# Fitting a minibinder to a head decoration protein

The binder covers a surface of the head decoration protein where strands meet the end of a helix. Nonpolar side chains and exposed backbone lie there among charged residues. The structures and binding effects described here are computed estimates, and only experiments could confirm them.

Target sequence: MAETFTYDNLIVGGDVVTDGAVLEAGQNLKRGAVLGKVDATGELKLSDDAATDGSQSVYAILNEDCDASGGAKRCAIIIAGEVNANSLIFGGNHTAASTKDAFRDLGIYLKEGE

Starting binder: SPEEEAVKEKAYEILKRNKRLRKKAGLSEEELKKILENPKGNMKKLADFFNRLSEKELESIIRSAERELKAEQ

Predicted starting complex, target first:
């Protein structure tokens, strides 16, 4: 019988720093989603570079699936460490290349992984 | 040691860049830069700032500094 492994390839190199946050009502996002912060509420949503509410700027990475479709919901986020750029989920026209410098300023280092 | 001093200097550079950490202290990037230009003269402000950070956040700054120094080799 062939053995099958499921790898979580988001976290690279072991340690990340995590924190708690609130995902905005209506968001339903998977682990690896690139989050921005809404200035008025401090709540997070998928970062879209076309937004104007503050969430257009990358802030953190979602560290668990989080379904806030029924209302705002607490979630775990990555605030520092190395992550696999190929495991990220971007909103709008964000890419690993376009967000790399902003993430580095936050202590999040995007790495090419398989 | 020279290695430890290089890590400390890189850690200050990282601290100046990180807007999440600045917001915890209620400081602008410019204000934090001024504080970090003279750490001894601003010891109370630095102590207040670091007291708002978790142990994991402080550790992550050091690890990031070590990572960036290694990448510059």
């Amino acid at each position: 019988m062939a053995e099958t492994f499921t790898y979580d390839n988001l976290i690279v190199g072991g340690d990340v720093v995590t924190d708690g946050a609130v995902l905005e009502a209506g968001q339903n996002l998977k682990r690896g989603a690139v989050l921005g912060k809404v200035d008025a509420t401090g709540e997070l949503k998928l970062s879209d570079d076309a937004a104007t509410d503050g969430s257009q700027s990358v802030y953190a990475i979602l560290n668990e699936d989080c379904d806030a479709s029924g209302g705002a919901k607490r979630c775990a986020i990555i605030i520092a460490g190395e992550v696999n750029a190929n495991s990220l989920i971007f909103g709008g026209n964000h890419t690993a290349a376009s967000t790399k410098d902003a993430f580095r300023d936050l202590g999040i280092y995007l790495k090419e992984g398989e | 040691s020279p290695e430890e001093e290089a890590v400390k200097e890189k850690a200050y550079e990282i601290l100046k860049r990180n807007k999440r950490l600045r917001k915890k202290a209620g400081l602008s990037e410019e204000e934090l830069k001024k504080i970090l230009e003279n750490p001894k003269g601003n010891m109370k402000k630095l102590a207040d700032f670091f007291n708002r950070l978790s142990e994991k956040e402080l550790e992550s700054i050091i690890r990031s500094a070590e990572r960036e120094l290694k990448a510059e080799q």

Binder residues 17 to 20 span the turn between its first two helices, and its final helix supplies contacts from positions 60 to 68. Each candidate carries several binder replacements and is compared with the incumbent, the best design so far. Target residues are identified as such.

## Arg17 to Asp, Arg20 to Lys, Ser64 to Ala, Glu68 to Gln

How do these replacements look for binding? Poor; predicted binding deteriorates. Arg17 and Glu68 originally form salt bridges with target Asp105 and Arg104, Ser64 hydrogen-bonds to target Tyr109, and Arg20 bonds to target backbone. The candidate has no reliable placement, perhaps because it gives up both charge pairs and Ser64's hydroxyl.

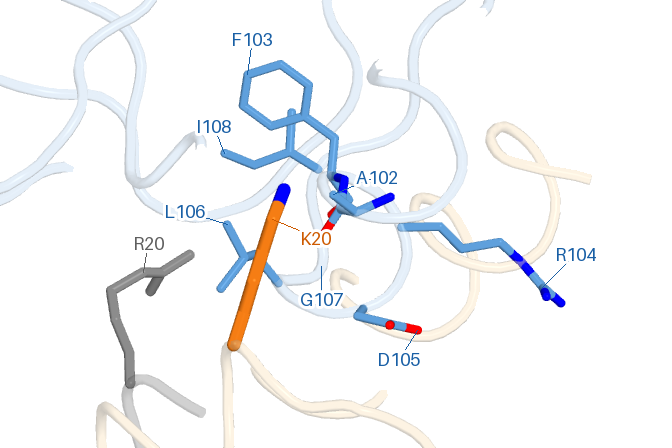
Arg20 to Lys on the earlier pose near target Asp105 and Leu106, with the old side chain gray, the new orange and target residues blue. In every panel, a dashed line is a polar contact in that particular model; some don't hold up in repeat predictions, and the text doesn't count them.

## Arg17 to Met, Arg20 to Tyr, Ser60 to Lys

What does this trio do to recognition of the target? Predicted recognition suffers, and the binder's position becomes uncertain. Arg20 donates hydrogen bonds to the backbone of target Tyr59, Ile79 and Leu106, which tyrosine's single hydroxyl probably cannot match. Methionine also lacks Arg17's charge.

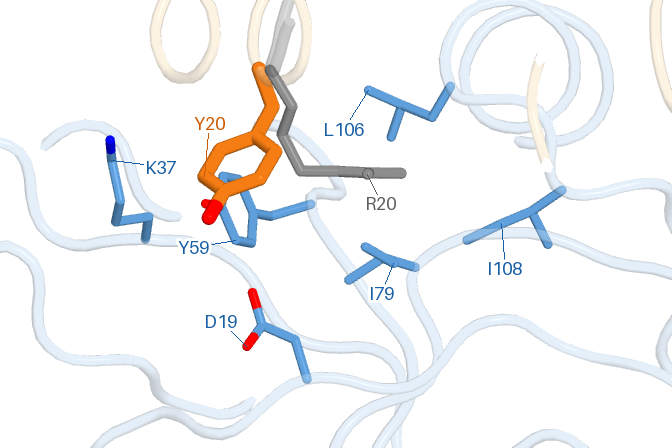
Arg20 to Tyr on the earlier pose, near target Tyr59, Ile79 and Leu106.

## Arg17 to Tyr, Asn18 to Phe, Glu57 to Phe, Glu68 to Asp

Does this set leave affinity intact? No, predicted affinity drops, with no dependable pose. Removing Glu57 could ease repulsion from target Asp19. However, phenylalanine lacks Asn18's polar group, the likely source of its hydrogen bond to target Leu106, and aspartate may be too short to reach target Arg104.

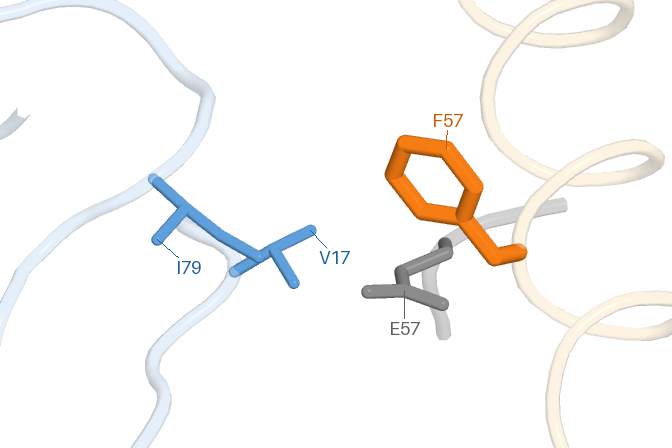
Glu57 to Phe on the earlier pose, near target Val17 and Ile79.

## Asn18 to Lys, Glu57 to Ile, Ser60 to Trp, Arg67 to Trp

How does this combination look? Unfavorable; modelled binding weakens and the docking is unresolved. Tryptophan cannot keep Arg67's salt bridge to target Glu82, and may be too bulky where the small Ser60 touches target Val17.

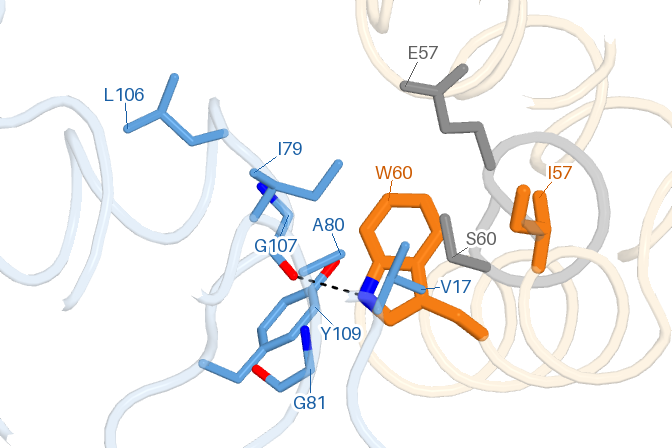
Ser60 to Trp and Glu57 to Ile, near target Val17, Ile79 and Ala80.

## Lys8 to Arg, Lys19 to Pro, Ser60 to Ile, Ala71 to Glu

How is recognition affected here? Predicted recognition improves, and this candidate becomes the incumbent. Where serine touches only target Val17, Ile60 also meets target Ile79 and Ala80, plausibly burying more nonpolar surface. Pro19 rests against target Leu106, which lysine only grazes, and Glu71 adds a salt bridge to target Arg104. Position 8 stays off the interface.

Elsewhere, Lys56 gains a salt bridge to target Asp19, while Arg20 loses its hydrogen bond to target Leu106. No single replacement can claim the gain.

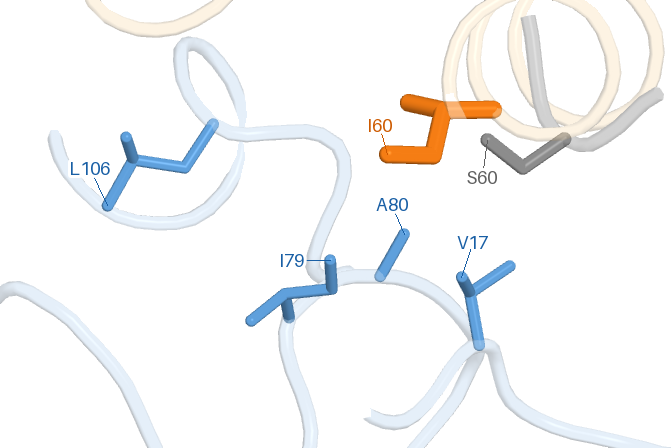
Ser60 to Ile, near target Val17, Ile79 and Ala80.

## Glu30 to Lys, Lys56 to Glu, Glu59 to Met, Ser64 to Asn

Does affinity survive these changes? No, computed affinity falls steeply, and no clear pose emerges. Lys56 touches target Val17, bonds to target Thr18's backbone and pairs with target Asp19. Reversing its charge probably turns that attraction into repulsion, though positions 59 and 64 also contact the target.

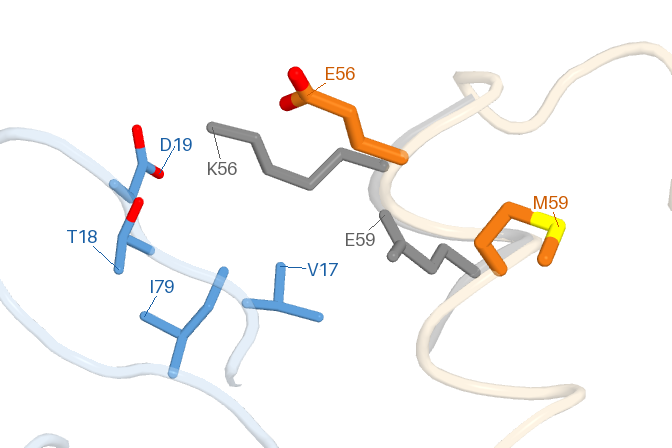
Lys56 to Glu and Glu59 to Met on the earlier pose, near target Val17 and Asp19.

## Leu27 to Ile, Phe49 to Ile, Glu59 to Leu

How do these three look for binding? Very promising: predicted binding improves greatly, making this the new incumbent. Positions 27, in a loop, and 49, in the fourth helix, have no steady target contact before or after, and Leu59 gives up glutamate's contact with target Val17. The contacts do not explain the gain; an effect on the binder's own fold is one possibility.

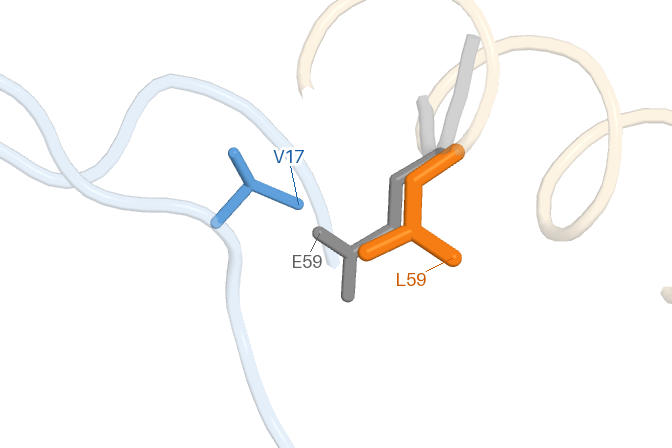
Glu59 to Leu, near target Val17.

## Arg20 to Trp, Arg67 to Phe, Glu71 to Trp

What do these aromatic rings do to recognition? Predicted recognition suffers badly, and the binder finds no definite seat. In the incumbent, Arg67 pairs with target Glu82, and Glu71 with both target Arg104 and Lys111. Neutral rings cannot form these salt bridges and probably imitate Arg20's backbone bonds poorly.

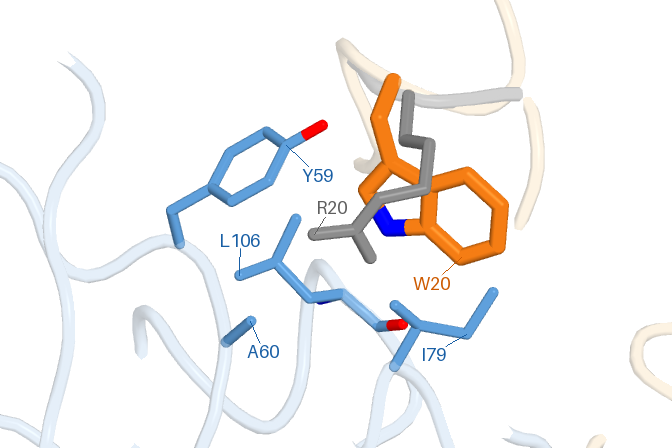
Arg20 to Trp on the earlier pose, near target Tyr59 and Ile79.

## Asn18 to Phe, Arg20 to Leu, Glu68 to Tyr, Glu71 to Ala

Is affinity preserved this time? No, expected affinity drops sharply, leaving the pose in doubt. Both acidic partners of target Arg104 disappear, along with the hydrogen-bonding side chains at 18 and 20. Added hydrophobic surface apparently cannot compensate.

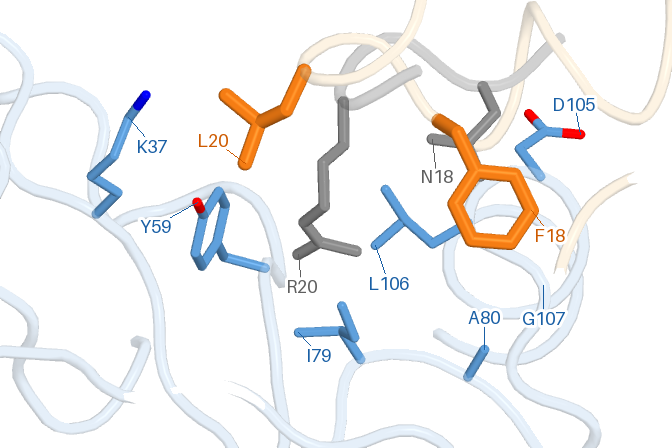
Arg20 to Leu and Asn18 to Phe on the earlier pose, near target Ile79 and Leu106.

## Arg8 to Lys, Ile14 to Val, Asn51 to Ser, Glu71 to Ala

How does this group look for binding? Poor; predicted binding declines. Only position 71 touches the target, and alanine forfeits its bridges to target Arg104 and Lys111. Glu68 and Arg17 also lose their bonds to target Arg104. This suggests that Glu71 supports a wider network, although the other replacements may contribute.

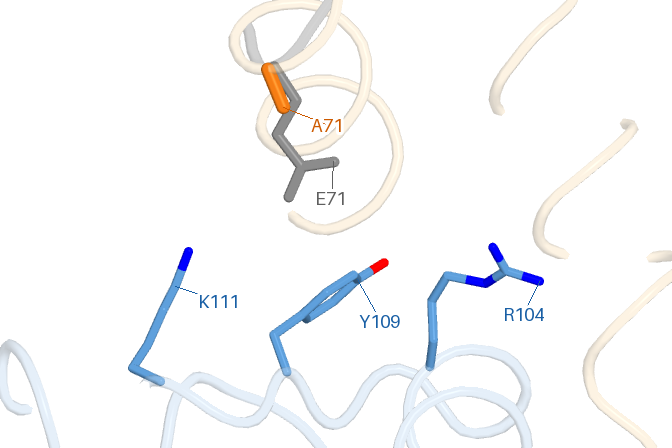
Glu71 to Ala, near target Arg104, Tyr109 and Lys111.

## Arg17 to Ala, Arg20 to Lys, Glu68 to Arg

How well does this candidate recognize the target? Far less well, by prediction, and its placement is unreliable. Alanine cannot pair with target Asp105, and arginine at 68 would face the like-charged target Arg104. Lysine keeps Arg20's charge but lacks its broad hydrogen-bonding head.

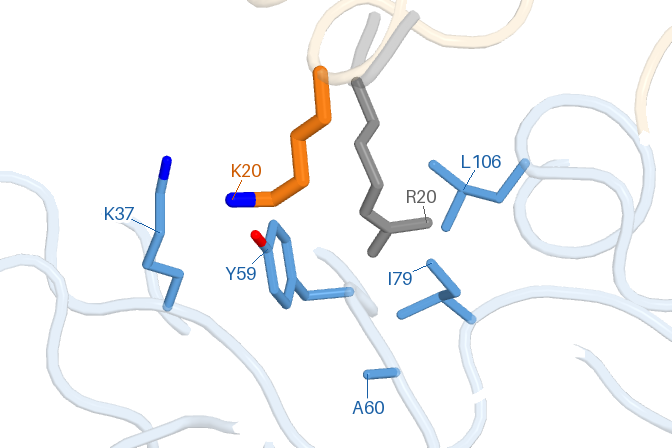
Arg20 to Lys on the earlier pose, near target Tyr59 and Ile79.

## Lys56 to Asn, Arg63 to Lys, Ser64 to Ile, Glu68 to Gln

Do these leave affinity intact? No, modelled affinity is much lower, and the binder shifts. Ile64 leaves target Tyr109 for Ala80, Gly81 and Gly107. Gln68 bonds to target Arg104's backbone instead of forming a salt bridge, Asn56 loses target Asp19, and position 63 remains marginal. The new contacts seem a poor exchange for two charge pairs.

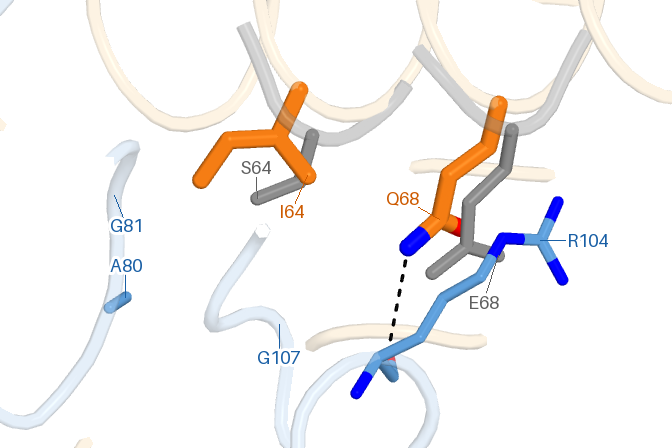
Glu68 to Gln and Ser64 to Ile near target Ala80, Arg104 and Gly107, with the old binder on the new pose.

## Gly41 to Pro, Ile60 to Glu, Ser64 to Glu, Glu71 to Ala

What is the outlook for binding? Very poor; predicted binding deteriorates heavily, without a trustworthy pose. Glutamate would put a charge into Ile60's nonpolar site, which is usually costly, and Glu71's bridges go too. Proline might also disturb the fourth helix, away from the interface.

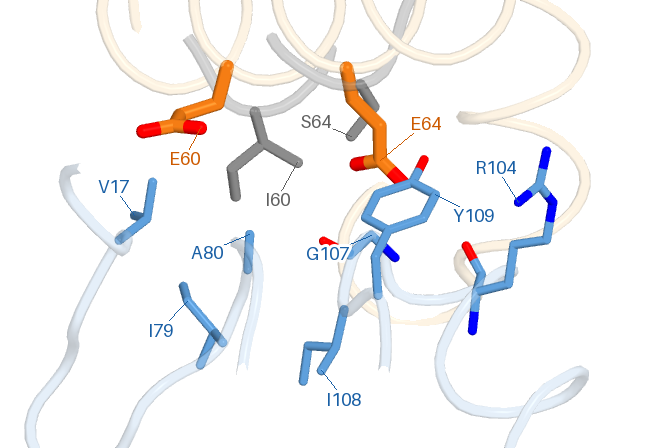
Ile60 to Glu and Ser64 to Glu on the earlier pose, near target Val17, Ile79 and Tyr109.

## Lys56 to His, Ser64 to Lys, Arg67 to Phe, Glu68 to Trp

What happens to recognition here? Computed recognition suffers greatly as the binder slides. Positions 64, 67 and 68 all leave target Tyr109: Lys64 moves to target Ile79 and Ala80, Phe67 toward target Val17, and Trp68 to target Gly107. His56 hydrogen-bonds to target Asp19 in place of a salt bridge. The three original side chains around the tyrosine probably help position the final helix.

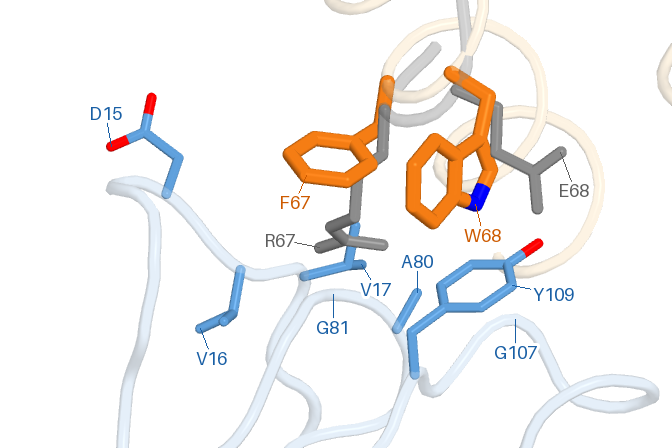
Arg67 to Phe and Glu68 to Trp near target Val17 and Gly107, with the old binder on the new pose.

## Pro19 to Lys, Arg20 to Tyr, Ile60 to Glu

Does affinity hold up? No, predicted affinity plunges, and the arrangement is uncertain. Pro19's contact with target Leu106 is put at risk, while Arg20 and Ile60 both normally lean on target Ile79. Changing them together may undermine that site from two sides.

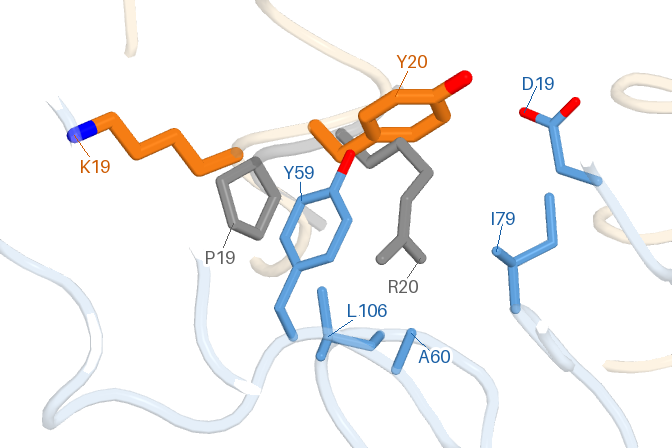
Arg20 to Tyr and Pro19 to Lys on the earlier pose, near target Ile79 and Leu106.

## Arg17 to Lys, Asn18 to Val, Lys56 to Gln, Glu68 to Arg

How do these four look? Very unfavorable; expected binding is far weaker, in a different pose. Lys17 and Val18 leave target Asp105, with valine settling on target Val17 and Ile79. Gln56 loses steady contact, and Arg68 trades target Arg104 for Asp15. A new salt bridge apparently does not make up for the original network.

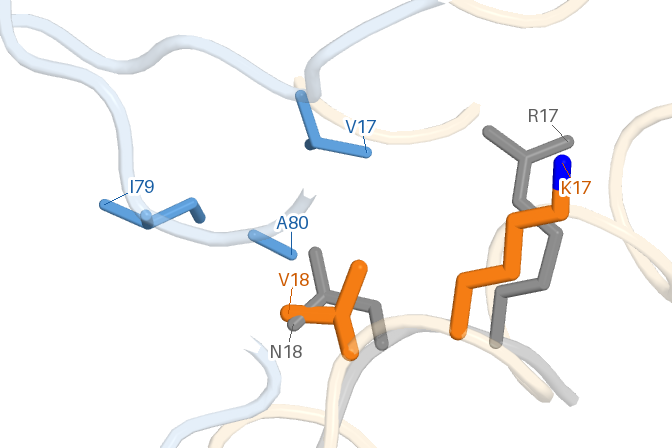
Asn18 to Val and Arg17 to Lys near target Val17, Ile79 and Ala80, with the old binder on the new pose.

## Arg8 to Lys, Lys56 to Glu, Ile60 to Glu, Glu71 to Ala

What effect does this set have on recognition? Predicted recognition worsens severely, with no convincing placement. It shares two replacements, at 8 and 71, with an earlier, milder loss. The new acids are therefore likely suspects, one facing target Asp19 and the other the nonpolar patch.

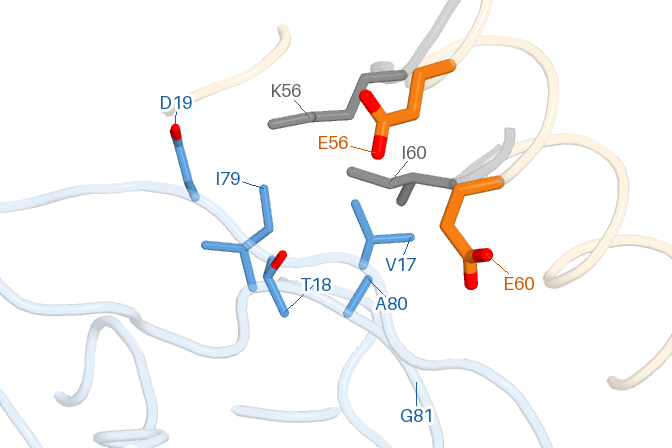
Ile60 to Glu and Lys56 to Glu on the earlier pose, near target Val17, Asp19 and Ile79.

## Arg17 to Asn, Asn18 to Asp, Arg67 to Glu, Glu71 to Gln

Is affinity maintained? No, computed affinity drops a long way, and the docking is ambiguous. Positions 17 and 71 lose the charges behind their salt bridges, while Asp18 and Glu67 would sit beside target Asp105 and Glu82, probably repelling them.

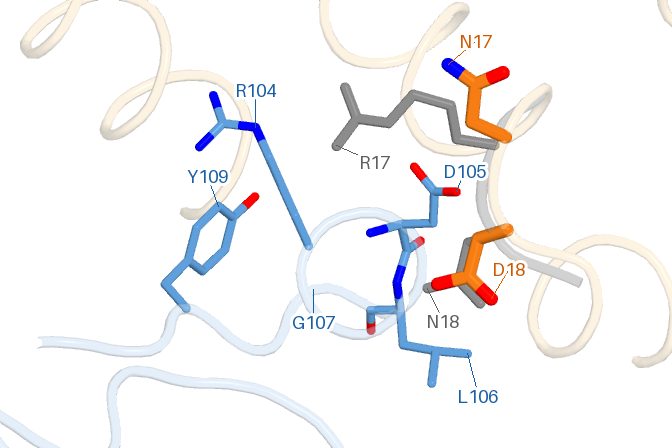
Asn18 to Asp and Arg17 to Asn on the earlier pose, near target Arg104, Asp105 and Leu106.

## Lys23 to Pro, Lys56 to Arg, Glu66 to Lys

How does this trio look for binding? Very poor; predicted binding deteriorates sharply. Arg56 keeps the charge but swaps target Asp19 for Asp15, and Ile60 loses target Ile79. Pro23 removes a like-charge approach to target Lys37 but may distort the second helix. Position 66 stays out of contact.

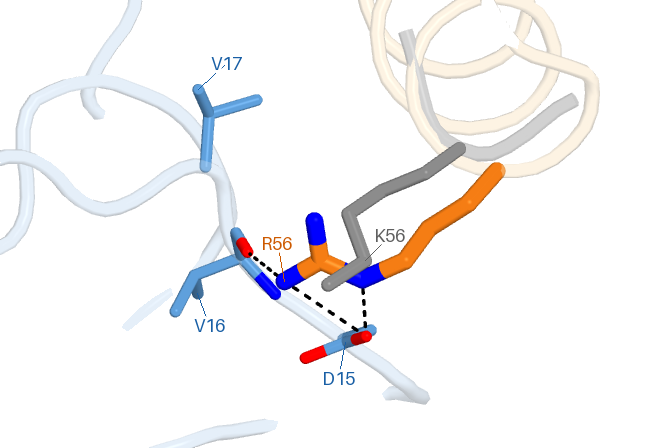
Lys56 to Arg near target Asp15, Val16 and Val17, with the old binder on the new pose.

## What this target wants

The best design carries Lys8 to Arg, Lys19 to Pro, Ser60 to Ile and Ala71 to Glu, followed by Leu27 to Ile, Phe49 to Ile and Glu59 to Leu. Its modelled interface is confident, and its predicted binding is far better than the starting binder's.

Final binder: SPEEEAVREKAYEILKRNPRLRKKAGISEEELKKILENPKGNMKKLADIFNRLSEKELLIIIRSAERELKEEQ

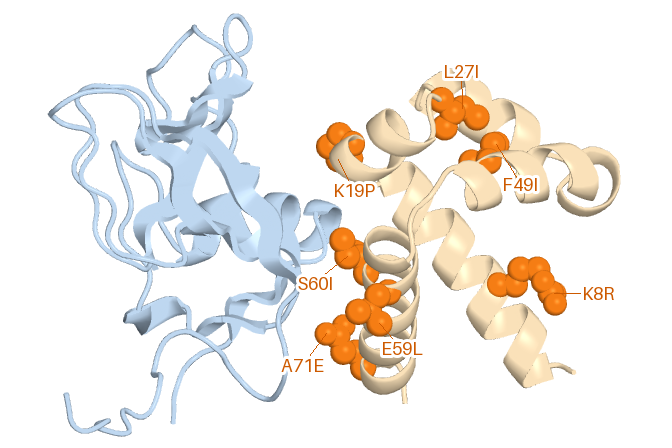
The final complex, with the target pale blue, the binder pale orange and side chains differing from the start as orange spheres.

The predictions favor compact nonpolar contacts: Ile60 against target Val17, Ile79 and Ala80, and Pro19 against target Leu106. They favor hydrogen bonds from Arg20 to the backbone of target Tyr59 and Ile79, from Asn18 to that of target Leu106, and from a small Ser64 to target Tyr109.

Around these belong matched charges: Arg17 for target Asp105, Lys56 for target Asp19, Arg67 for target Glu82, and glutamates at 68 and 71 for target Arg104, with Glu71 also reaching target Lys111.

Because replacements come in groups, each preference is an inference. The predictions argue against charge at 60, bulky rings in place of polar contacts, reversed or neutralized salt bridges, and treating lysine and arginine as interchangeable.